# Redesigning a minibinder against a Filimonas response regulator

The target was a response regulator from Filimonas, possibly just one domain of it.

Target sequence: MDTAHSEKKRILIIEDDTDECDLMAEHFSRYFRISGFVDNYDELMHLIQPEQPPQLILTSLNLPRKNGLEILQELKSNKNLQQIPVIIMSVSFPDFLKTQAMQMGASACVDKPELYSNYATFCKDIYNLTMQ

Starting minibinder, 67 residues: MKTLAERLLEAGRSLGYPDDEAREYADELLRSAPSAKDAREYWNDEDDVDDDLLVSALRIMRERRER

Computed backbone of the complex, before any changes:
Amino acid sequence: MDTAHSEKKRILIIEDDTDECDLMAEHFSRYFRISGFVDNYDELMHLIQPEQPPQLILTSLNLPRKNGLEILQELKSNKNLQQIPVIIMSVSFPDFLKTQAMQMGASACVDKPELYSNYATFCKDIYNLTMQ
Amino acid sequence: MKTLAERLLEAGRSLGYPDDEAREYADELLRSAPSAKDAREYWNDEDDVDDDLLVSALRIMRERRER
């Protein structure tokens, strides 16, 4: 499925690993307009622009202080943000946590690839999820 | 080595929950997974789920039940 170059969805990504951020920036830019990377929830809230909100939020599960489940809870409890799709990603994402996150309103839960060479496929799969 | 259910019970204790309540919340969380029965017998050789995440999962489960 081809991406219209002028119609890319805006995404915000919450990830504290700079190497993973670099990989995602390389491979996601093909499919999305990346509004930014933040490494915590407080920075996320400062980066969101009411006039041009993100159309997707992608968060890592394992984050210090406020993890991806807590971020999901906060986003879905916020009347102004609850409509934004949230995808949670993790290495070896446990099934019981995927189930809980989906019940909390996550749009999808995905496993991060173990190999950097698989990030191109990972990013394409995320894009395909957002086209449904 | 601890099972996932034992780790969730400990997470409930860290939150100050009585053991009976912690066990009930842990059981409900594990039952919601596709293989909740097998999760109780899971031996965690992986370090892919830290205790803080388990604490958060259990607290959120309790909050959703009470509302």
């Amino acid at each position: 499925m081809d991406t219209a170059h002028s119609e890319k969805k805006r995404i915000l990504i919450i990830e504290d690993d700079t190497d993973e951020c670099d990989l995602m920036a390389e491979h996601f830019s093909r499919y999305f307009r990346i509004s930014g990377f933040v490494d915590n929830y407080d920075e996320l809230m400062h980066l969101i622009q009411p006039e041009q909100p993100p159309q997707l939020i992608l968060t890592s599960l394992n984050l210090p202080r406020k993890n991806g489940l807590e971020i999901l809870q906060e986003l879905k409890s916020n009347k102004n943000l609850q409509q934004i799709p949230v995808i949670i990603m993790s290495v070896s994402f446990p099934d019981f946590l995927k189930t809980q996150a989906m019940q909390m309103g996550a749009s999808a839960c995905v496993d991060k690839p173990e190999l950097y060479s698989n990030y191109a496929t990972f990013c394409k799969d995320i894009y395909n999820l957002t086209m449904q | 080595m601890k099972t996932l259910a034992e780790r969730l019970l400990e997470a409930g204790r860290s939150l100050g929950y009585p053991d009976d309540e912690a066990r009930e919340y842990a059981d409900e969380l594990l039952r919601s997974a596709p293989s909740a029965k097998d999760a109780r017998e899971y031996w965690n050789d992986e370090d892919d789920v830290d205790d803080d995440l388990l604490v958060s999962a259990l607290r959120i489960m309790r909050e959703r039940r009470e509302r």

The target site comprised helical residues Leu69, Glu70, Gln73, Asp95, Phe96, Leu97, Thr99, Gln100, Gln103 and Met104, plus loop residues Leu61, Asn62, Asn67 and Pro94. All structures and effects came from comparing computer predictions, and nothing was measured. Below, changed residues belong to the binder and the partners they touch belong to the target.

## Leu53→Met/Ala57→Gln/Met61→His

In helix 4, Leu53 packed against target Leu61, Asn67, Leu69 and Leu97. Ala57 made a backbone hydrogen bond to Gln100, which Met61 grazed. When these changes were introduced, predicted binding was greatly weakened, and no reliable complex emerged. Longer side chains at 53 and 57 may have crowded the interface.

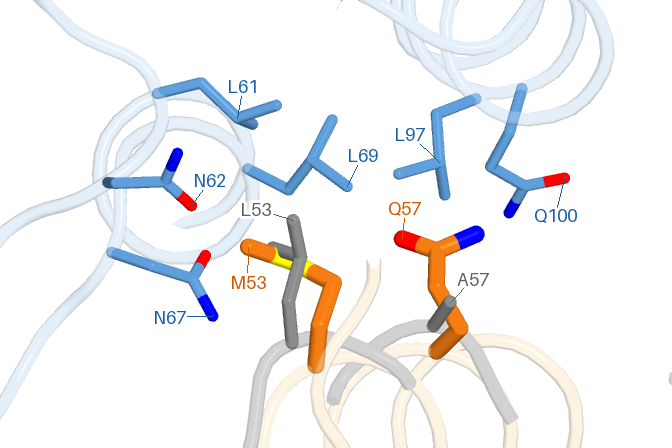
Leu53→Met and Ala57→Gln near target Leu69, Leu97 and Gln100, with old side chains gray, new ones orange and target residues blue. Here and below, any dashes link polar atoms that lie close in one sampled model; the text counts only contacts that most of the models share.

## Asp50→Asn/Ile60→Asp/Arg64→Met

Ile60 in helix 4 rested on Leu69, Gln73 and Met104. Arg64 brushed Gln103 and Met104, and loop residue Asp50 brushed Asn62. Per the model, the changes probably impaired recognition severely, leaving the binding position uncertain. Putting a charge against a largely hydrophobic patch was a plausible cause.

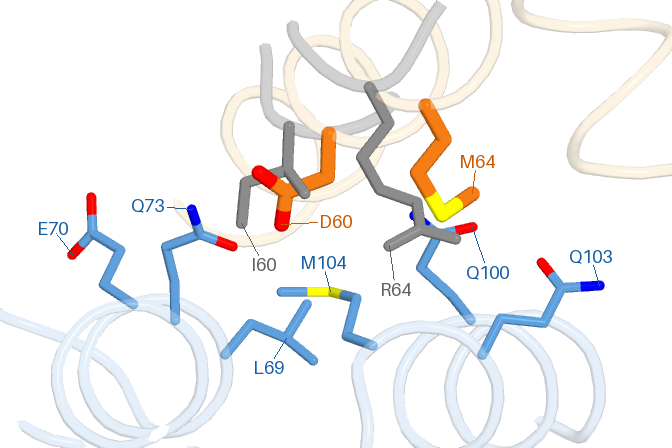
Ile60→Asp and Arg64→Met near target Leu69, Gln73 and Met104.

## Leu4→Met/Ala33→Leu/Ala57→Leu

Leu4 in helix 1 and loop residue Ala33 touched Phe96, while Ala57 bonded to Gln100. According to the prediction, this variant bound worse than the running best. Leu33 kept its contact, Met4 did not, and Leu57 packed on Gln100. Binder Arg64 gained a hydrogen bond to Gln100, but binder Leu30 left Phe96 and Leu53 left Leu97. The added bulk may have pried the surfaces apart.

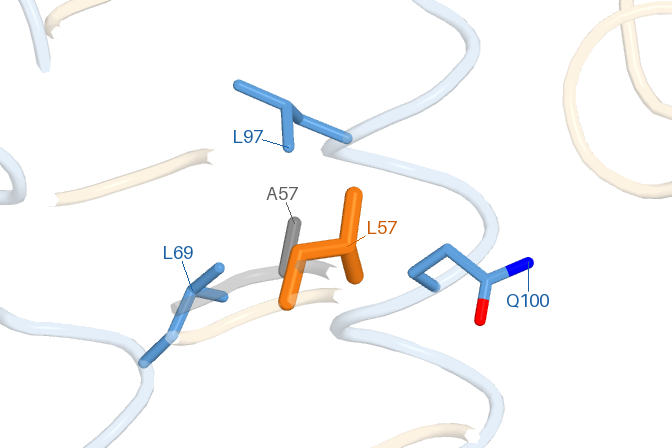
Ala57→Leu near target Leu69, Leu97 and Gln100.

## Ser32→Val/Val49→Glu

Ser32 in helix 2 skimmed Thr99 and Gln103, and loop residue Val49 packed on Pro94. The pair weakened predicted binding. Val32 packed on Thr99, but Glu49 found no stable partner, plausibly because a carboxylate suits a proline ring poorly. Binder Leu30 also lost Phe96, and Leu53 lost Leu69 and Leu97.

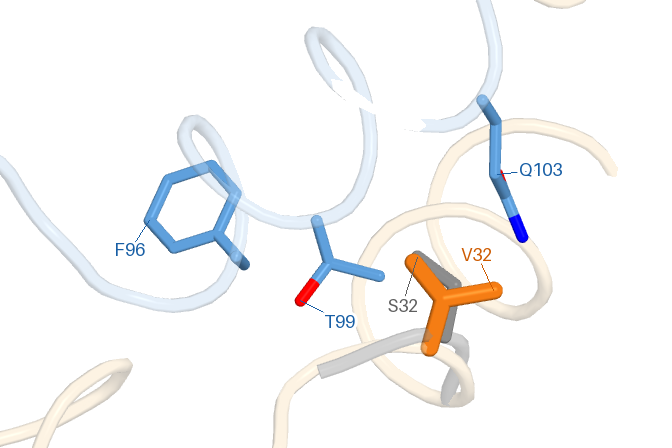
Ser32→Val near target Phe96, Thr99 and Gln103.

## Met61→His/Arg67→Gln

Binder Met61 grazed Gln100, and Arg67, the last residue, had no lasting contact. When both were changed, predicted binding was greatly improved, and this became the running best. His61 still only grazed Gln100 and Gln67 stayed free, although binder Ser35 now packed on and hydrogen-bonded to Asp95. The changed residues' own contacts did not explain the gain, but it suggested that His61 was not the problem in the first design.

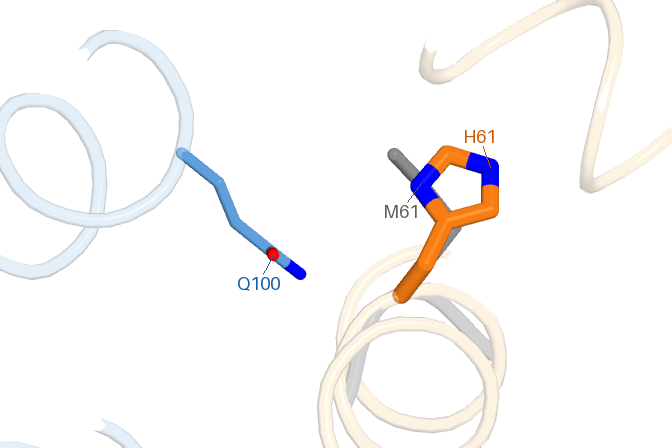
Met61→His beside target Gln100.

## Asp50→Gly/Ser56→Arg/Arg59→Val/His61→Gln

In helix 4, Ser56 hydrogen-bonded to Asn67 and Glu70, and Arg59 formed a salt bridge with Glu70. Asp50 and His61 made only glancing contacts. Per the model, this set probably impaired recognition severely, and the binder could not be placed reliably. Valine cannot form a salt bridge, and arginine may have been too large for the serine's spot.

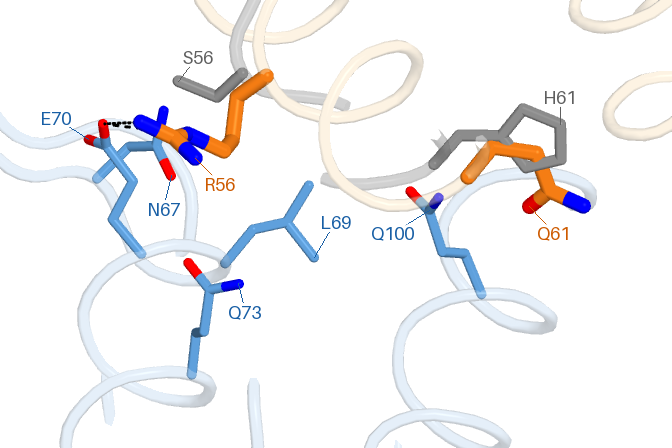
Ser56→Arg and His61→Gln near target Asn67, Glu70 and Gln100.

## Val49→Asn/Asp50→Asn/Ile60→Asn

Val49 lay on Pro94, Asp50 brushed Asn62, and Ile60 covered Leu69, Gln73 and Met104. According to the prediction, this variant bound far worse than the running best, with no dependable arrangement. Two hydrophobic contact residues had turned polar, suggesting that even an uncharged amide was a poor substitute.

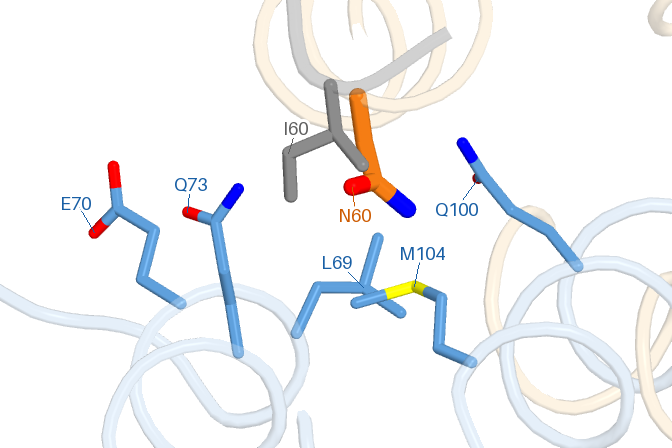
Ile60→Asn, overlaid on the earlier pose, near target Leu69, Gln73 and Met104.

## Val49→Leu/Ala57→Arg

Val49 touched Pro94, and Ala57's backbone bonded to Gln100. These changes sharply weakened predicted binding and left no trustworthy complex. Leucine preserved the hydrophobic character, so size was a likelier problem, especially with arginine replacing a closely seated alanine.

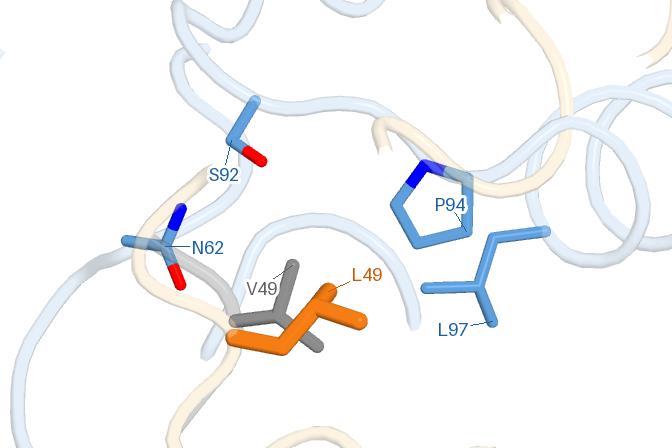
Val49→Leu, overlaid on the earlier pose, near target Pro94 and Leu97.

## Lys37→Leu/Asp38→Ile/Asp50→Leu

In helix 3, Lys37 formed a salt bridge with Asp95 and bonded to the Phe93 backbone, while Asp38 bonded to the backbone of Asp95 and Phe96. Both packed on Pro94 and sat near like charges, Lys98 and Asp95 respectively. Asp50 brushed Asn62.

When the three changes were introduced, predicted binding was much weakened. Leu37 and Ile38 lost touch with the target, and Leu50 merely grazed Phe96. Binder Leu54 gained packing on Phe96, but Ser35 left Asp95 and Val49 left Pro94. The lost polar bonds probably outweighed any relief from repulsion.

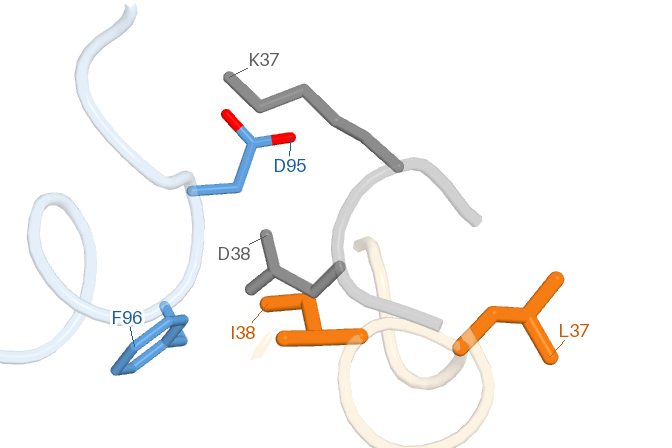
Lys37→Leu and Asp38→Ile near target Asp95 and Phe96, with the old binder overlaid on the new pose.

## Lys37→Asn/Asp38→Asn/Asp47→Leu/Leu54→Gln

Lys37 and Asp38 held the stretch from Phe93 to Phe96. Loop residue Asp47 skimmed Ser92, and Leu54 in helix 4 skimmed Phe96. Per the model, the changes probably impaired recognition greatly, and no convincing complex formed. Polarity alone may not have sufficed, since asparagine lacks lysine's reach and charge.

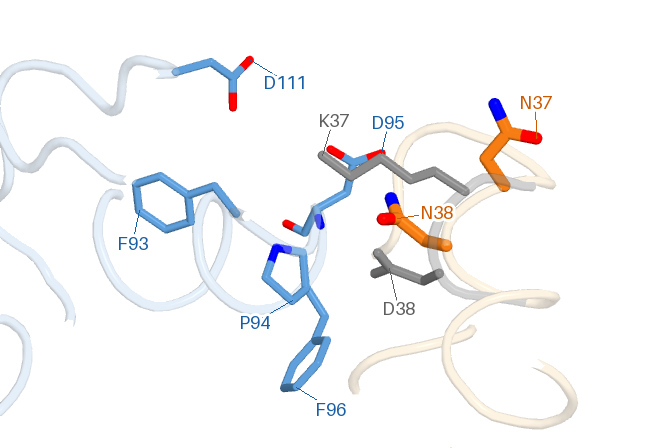
Asp38→Asn and Lys37→Asn, overlaid on the earlier pose, near target Phe93, Pro94, Asp95 and Phe96.

## Ala5→Ile/Leu29→Trp/Asp45→Ala/Arg64→Lys

Leu29 in helix 2 packed on Phe96 and Gln100. Arg64 touched Met104 and bonded to the Gln103 backbone, while Ala5 and Asp45 had no steady partners. According to the prediction, this variant bound better than the running best, which it replaced.

The binder shifted. Trp29 spanned Asp95, Phe96 and Thr99 and hydrogen-bonded to Thr99, while binder Tyr25 gained packing on Phe96 and Gln100 and a bond to Gln100. Lys64 only grazed Gln103, Ile5 and Ala45 stayed free, and the Leu30 and Ser35 contacts disappeared. Tryptophan's broad ring and NH donor plausibly suited this mixed surface, though that change was not tested alone.

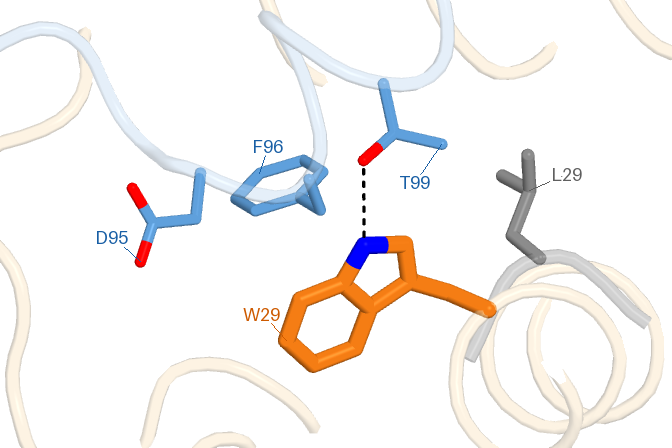
Leu29→Trp near target Asp95, Phe96 and Thr99, with the old binder overlaid on the new pose.

## Leu4→Val/Tyr25→Phe/Glu63→Ser

Leu4 touched Phe96, Tyr25 in helix 2 packed on Phe96 and Gln100 and bonded to the latter, and Glu63 in helix 4 bonded to Gln73. The changes strengthened predicted binding and were carried forward. Phe25 kept the packing without the hydrogen bond, and Ser63 still bonded to Gln73. Val4 lost contact, and binder Tyr42 lost a bond to the Asp95 backbone. The hydroxyl at 25 seemed dispensable, but these contacts did not explain the improvement.

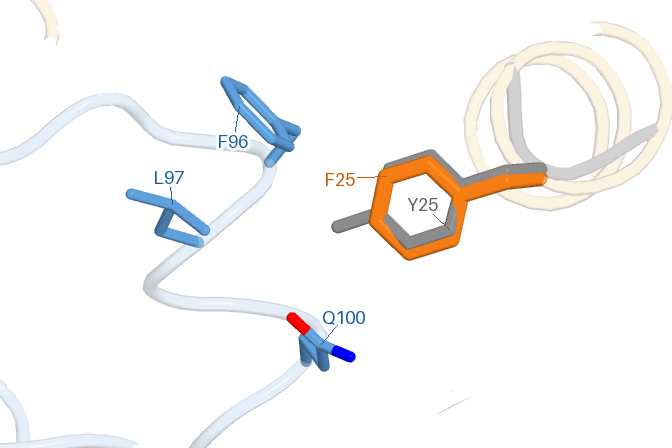
Tyr25→Phe near target Phe96, Leu97 and Gln100.

## Leu53→Gln/His61→Tyr/Ser63→Asn

Leu53 sat among target Leu61, Asn67, Leu69 and Leu97, His61 grazed Gln100, and Ser63 bonded to Gln73. When these changes were introduced, predicted binding was greatly weakened. Gln53 hydrogen-bonded to Asn62 and the target Leu61 backbone but lost Leu69 and Leu97. Tyr61 stayed peripheral, and Asn63 let go of Gln73. The new bonds apparently could not replace hydrophobic packing.

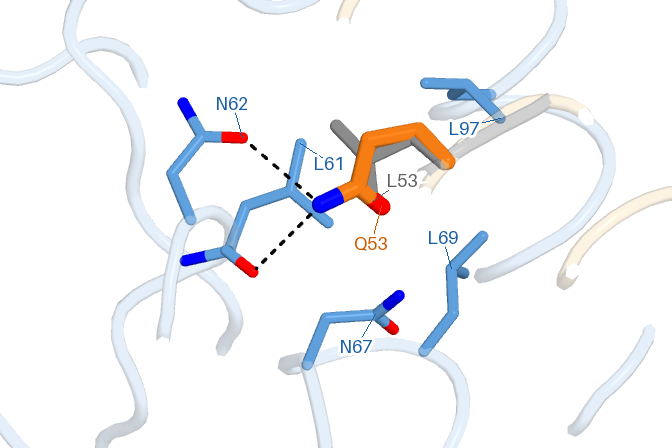
Leu53→Gln among target Leu61, Asn62, Asn67, Leu69 and Leu97.

## Tyr42→Asp/Trp43→Asn

Both helix 3 aromatics packed on Phe96. Per the model, replacing them probably impaired recognition severely. Neither new residue held the target, and although binder Val4 reached Phe96, Trp29 lost its Asp95 packing and Thr99 bond. Small polar side chains likely left the target's ring poorly covered.

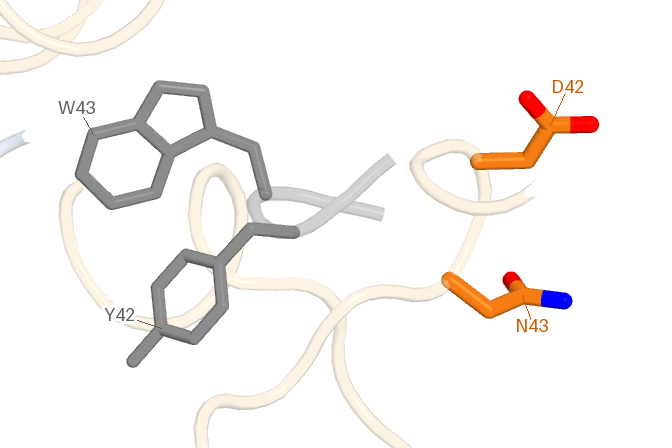
Tyr42→Asp and Trp43→Asn, with the old binder overlaid on the new pose and no target residue close enough to draw.

## Tyr42→Phe/Leu53→Ile/Ser56→Glu/Ile60→Gly

Tyr42 touched Phe96, Leu53 and Ile60 flanked Leu69, and Ser56 bonded to Asn67 and Glu70. According to the prediction, this variant bound far worse than the running best, with no reliable placement. Glu56 may have repelled Glu70, while glycine removed a packing side chain and could have destabilized the helix.

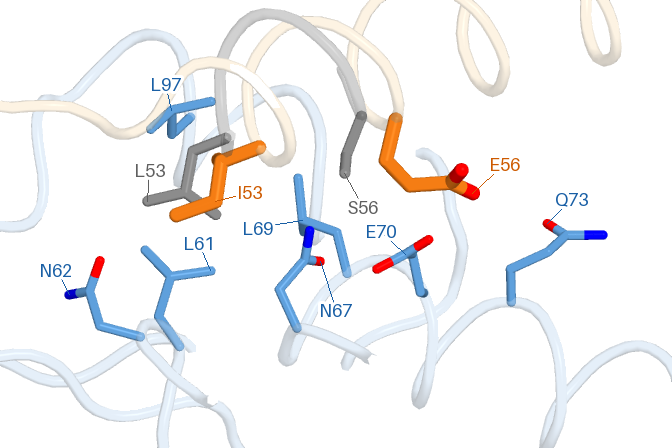
Leu53→Ile and Ser56→Glu near target Asn67, Leu69, Glu70 and Leu97.

## Trp29→Tyr/Trp43→His/Leu53→Val/Ile60→Val

Both tryptophans touched Phe96, while Leu53 and Ile60 covered the patch around Leu69. These changes greatly weakened predicted binding, and the binder shifted. Tyr29 moved to Thr99 and Gln100 and bonded to Gln103. His43 lost contact, Val53 lost Leu97, and Val60 retained only Met104. Binder Val4 and Leu30 reached Phe96 as Tyr42 left it, and Asp48 gained a backbone bond to Asn62. The smaller side chains probably underfilled the interface.

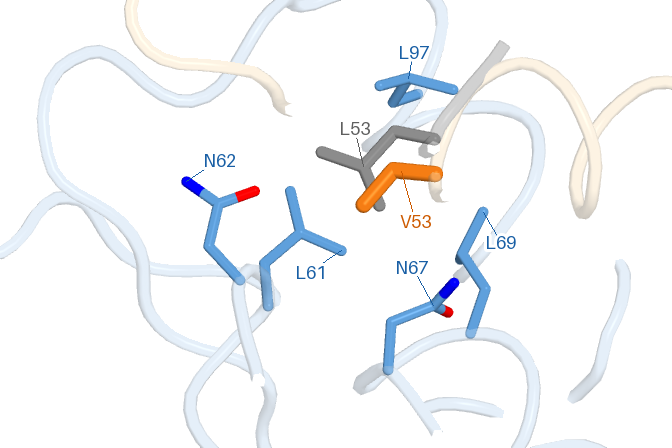
Leu53→Val near target Leu61, Leu69 and Leu97.

## Trp29→Arg/Ser32→Pro/Asp47→Glu/Ser56→Glu

Trp29 spanned Asp95, Phe96 and Thr99, and Ser56 bonded to Asn67 and Glu70. Ser32 and Asp47 made only passing contacts. When this set was introduced, predicted binding was greatly weakened and no credible complex remained. Losing the ring, putting proline in helix 2 and placing an acid beside Glu70 could each have contributed.

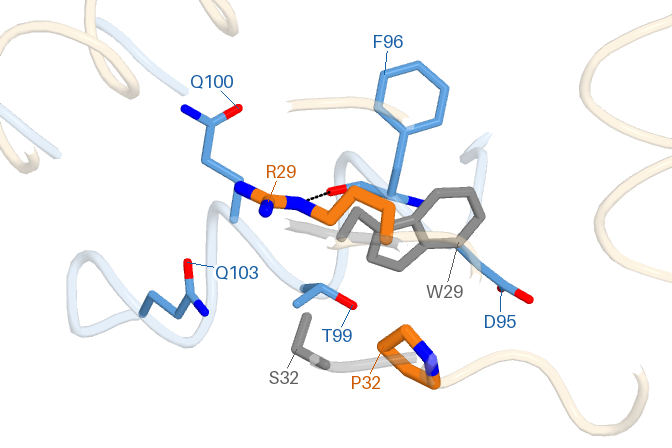
Trp29→Arg and Ser32→Pro near target Asp95, Phe96 and Thr99.

## What this target wants from a binder

The best design combined Met61→His/Arg67→Gln, Ala5→Ile/Leu29→Trp/Asp45→Ala/Arg64→Lys and Leu4→Val/Tyr25→Phe/Glu63→Ser. It was predicted to bind far better than the start, with a confidently modelled interface.

Final sequence: MKTVIERLLEAGRSLGYPDDEAREFADEWLRSAPSAKDAREYWNAEDDVDDDLLVSALRIHRSKREQ

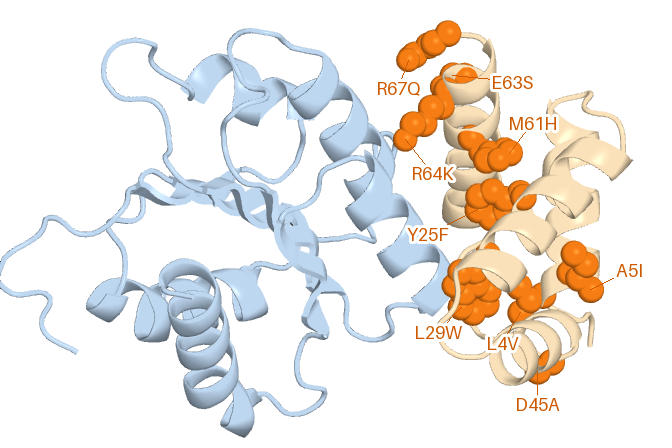
The final complex, with the target pale blue, the binder pale orange and side chains differing from the start as orange spheres.

Changes always came in groups, so individual preferences remain inferences. The predictions favored surrounding target Phe96 with binder aromatics Phe25, Trp29, Tyr42 and Trp43, supported by Leu54, with Val49 on Pro94. Along helix 4, they favored full-sized hydrophobic Leu53 and Ile60 around target Leu69, and a small Ala57 beside Gln100. Binder Ser56 and Arg59 supplied polar partners for Glu70, while Ser63 bonded to Gln73 and Lys64 to the Gln103 backbone.

The predictions disfavored polar or smaller replacements at binder positions 53 and 60, and even methionine or isoleucine at 53 appeared only in poorer designs. They also argued against bulk at 57, long charged residues at 56, replacing Val49, stripping the aromatics from Phe96, and removing the charges at 37 and 38.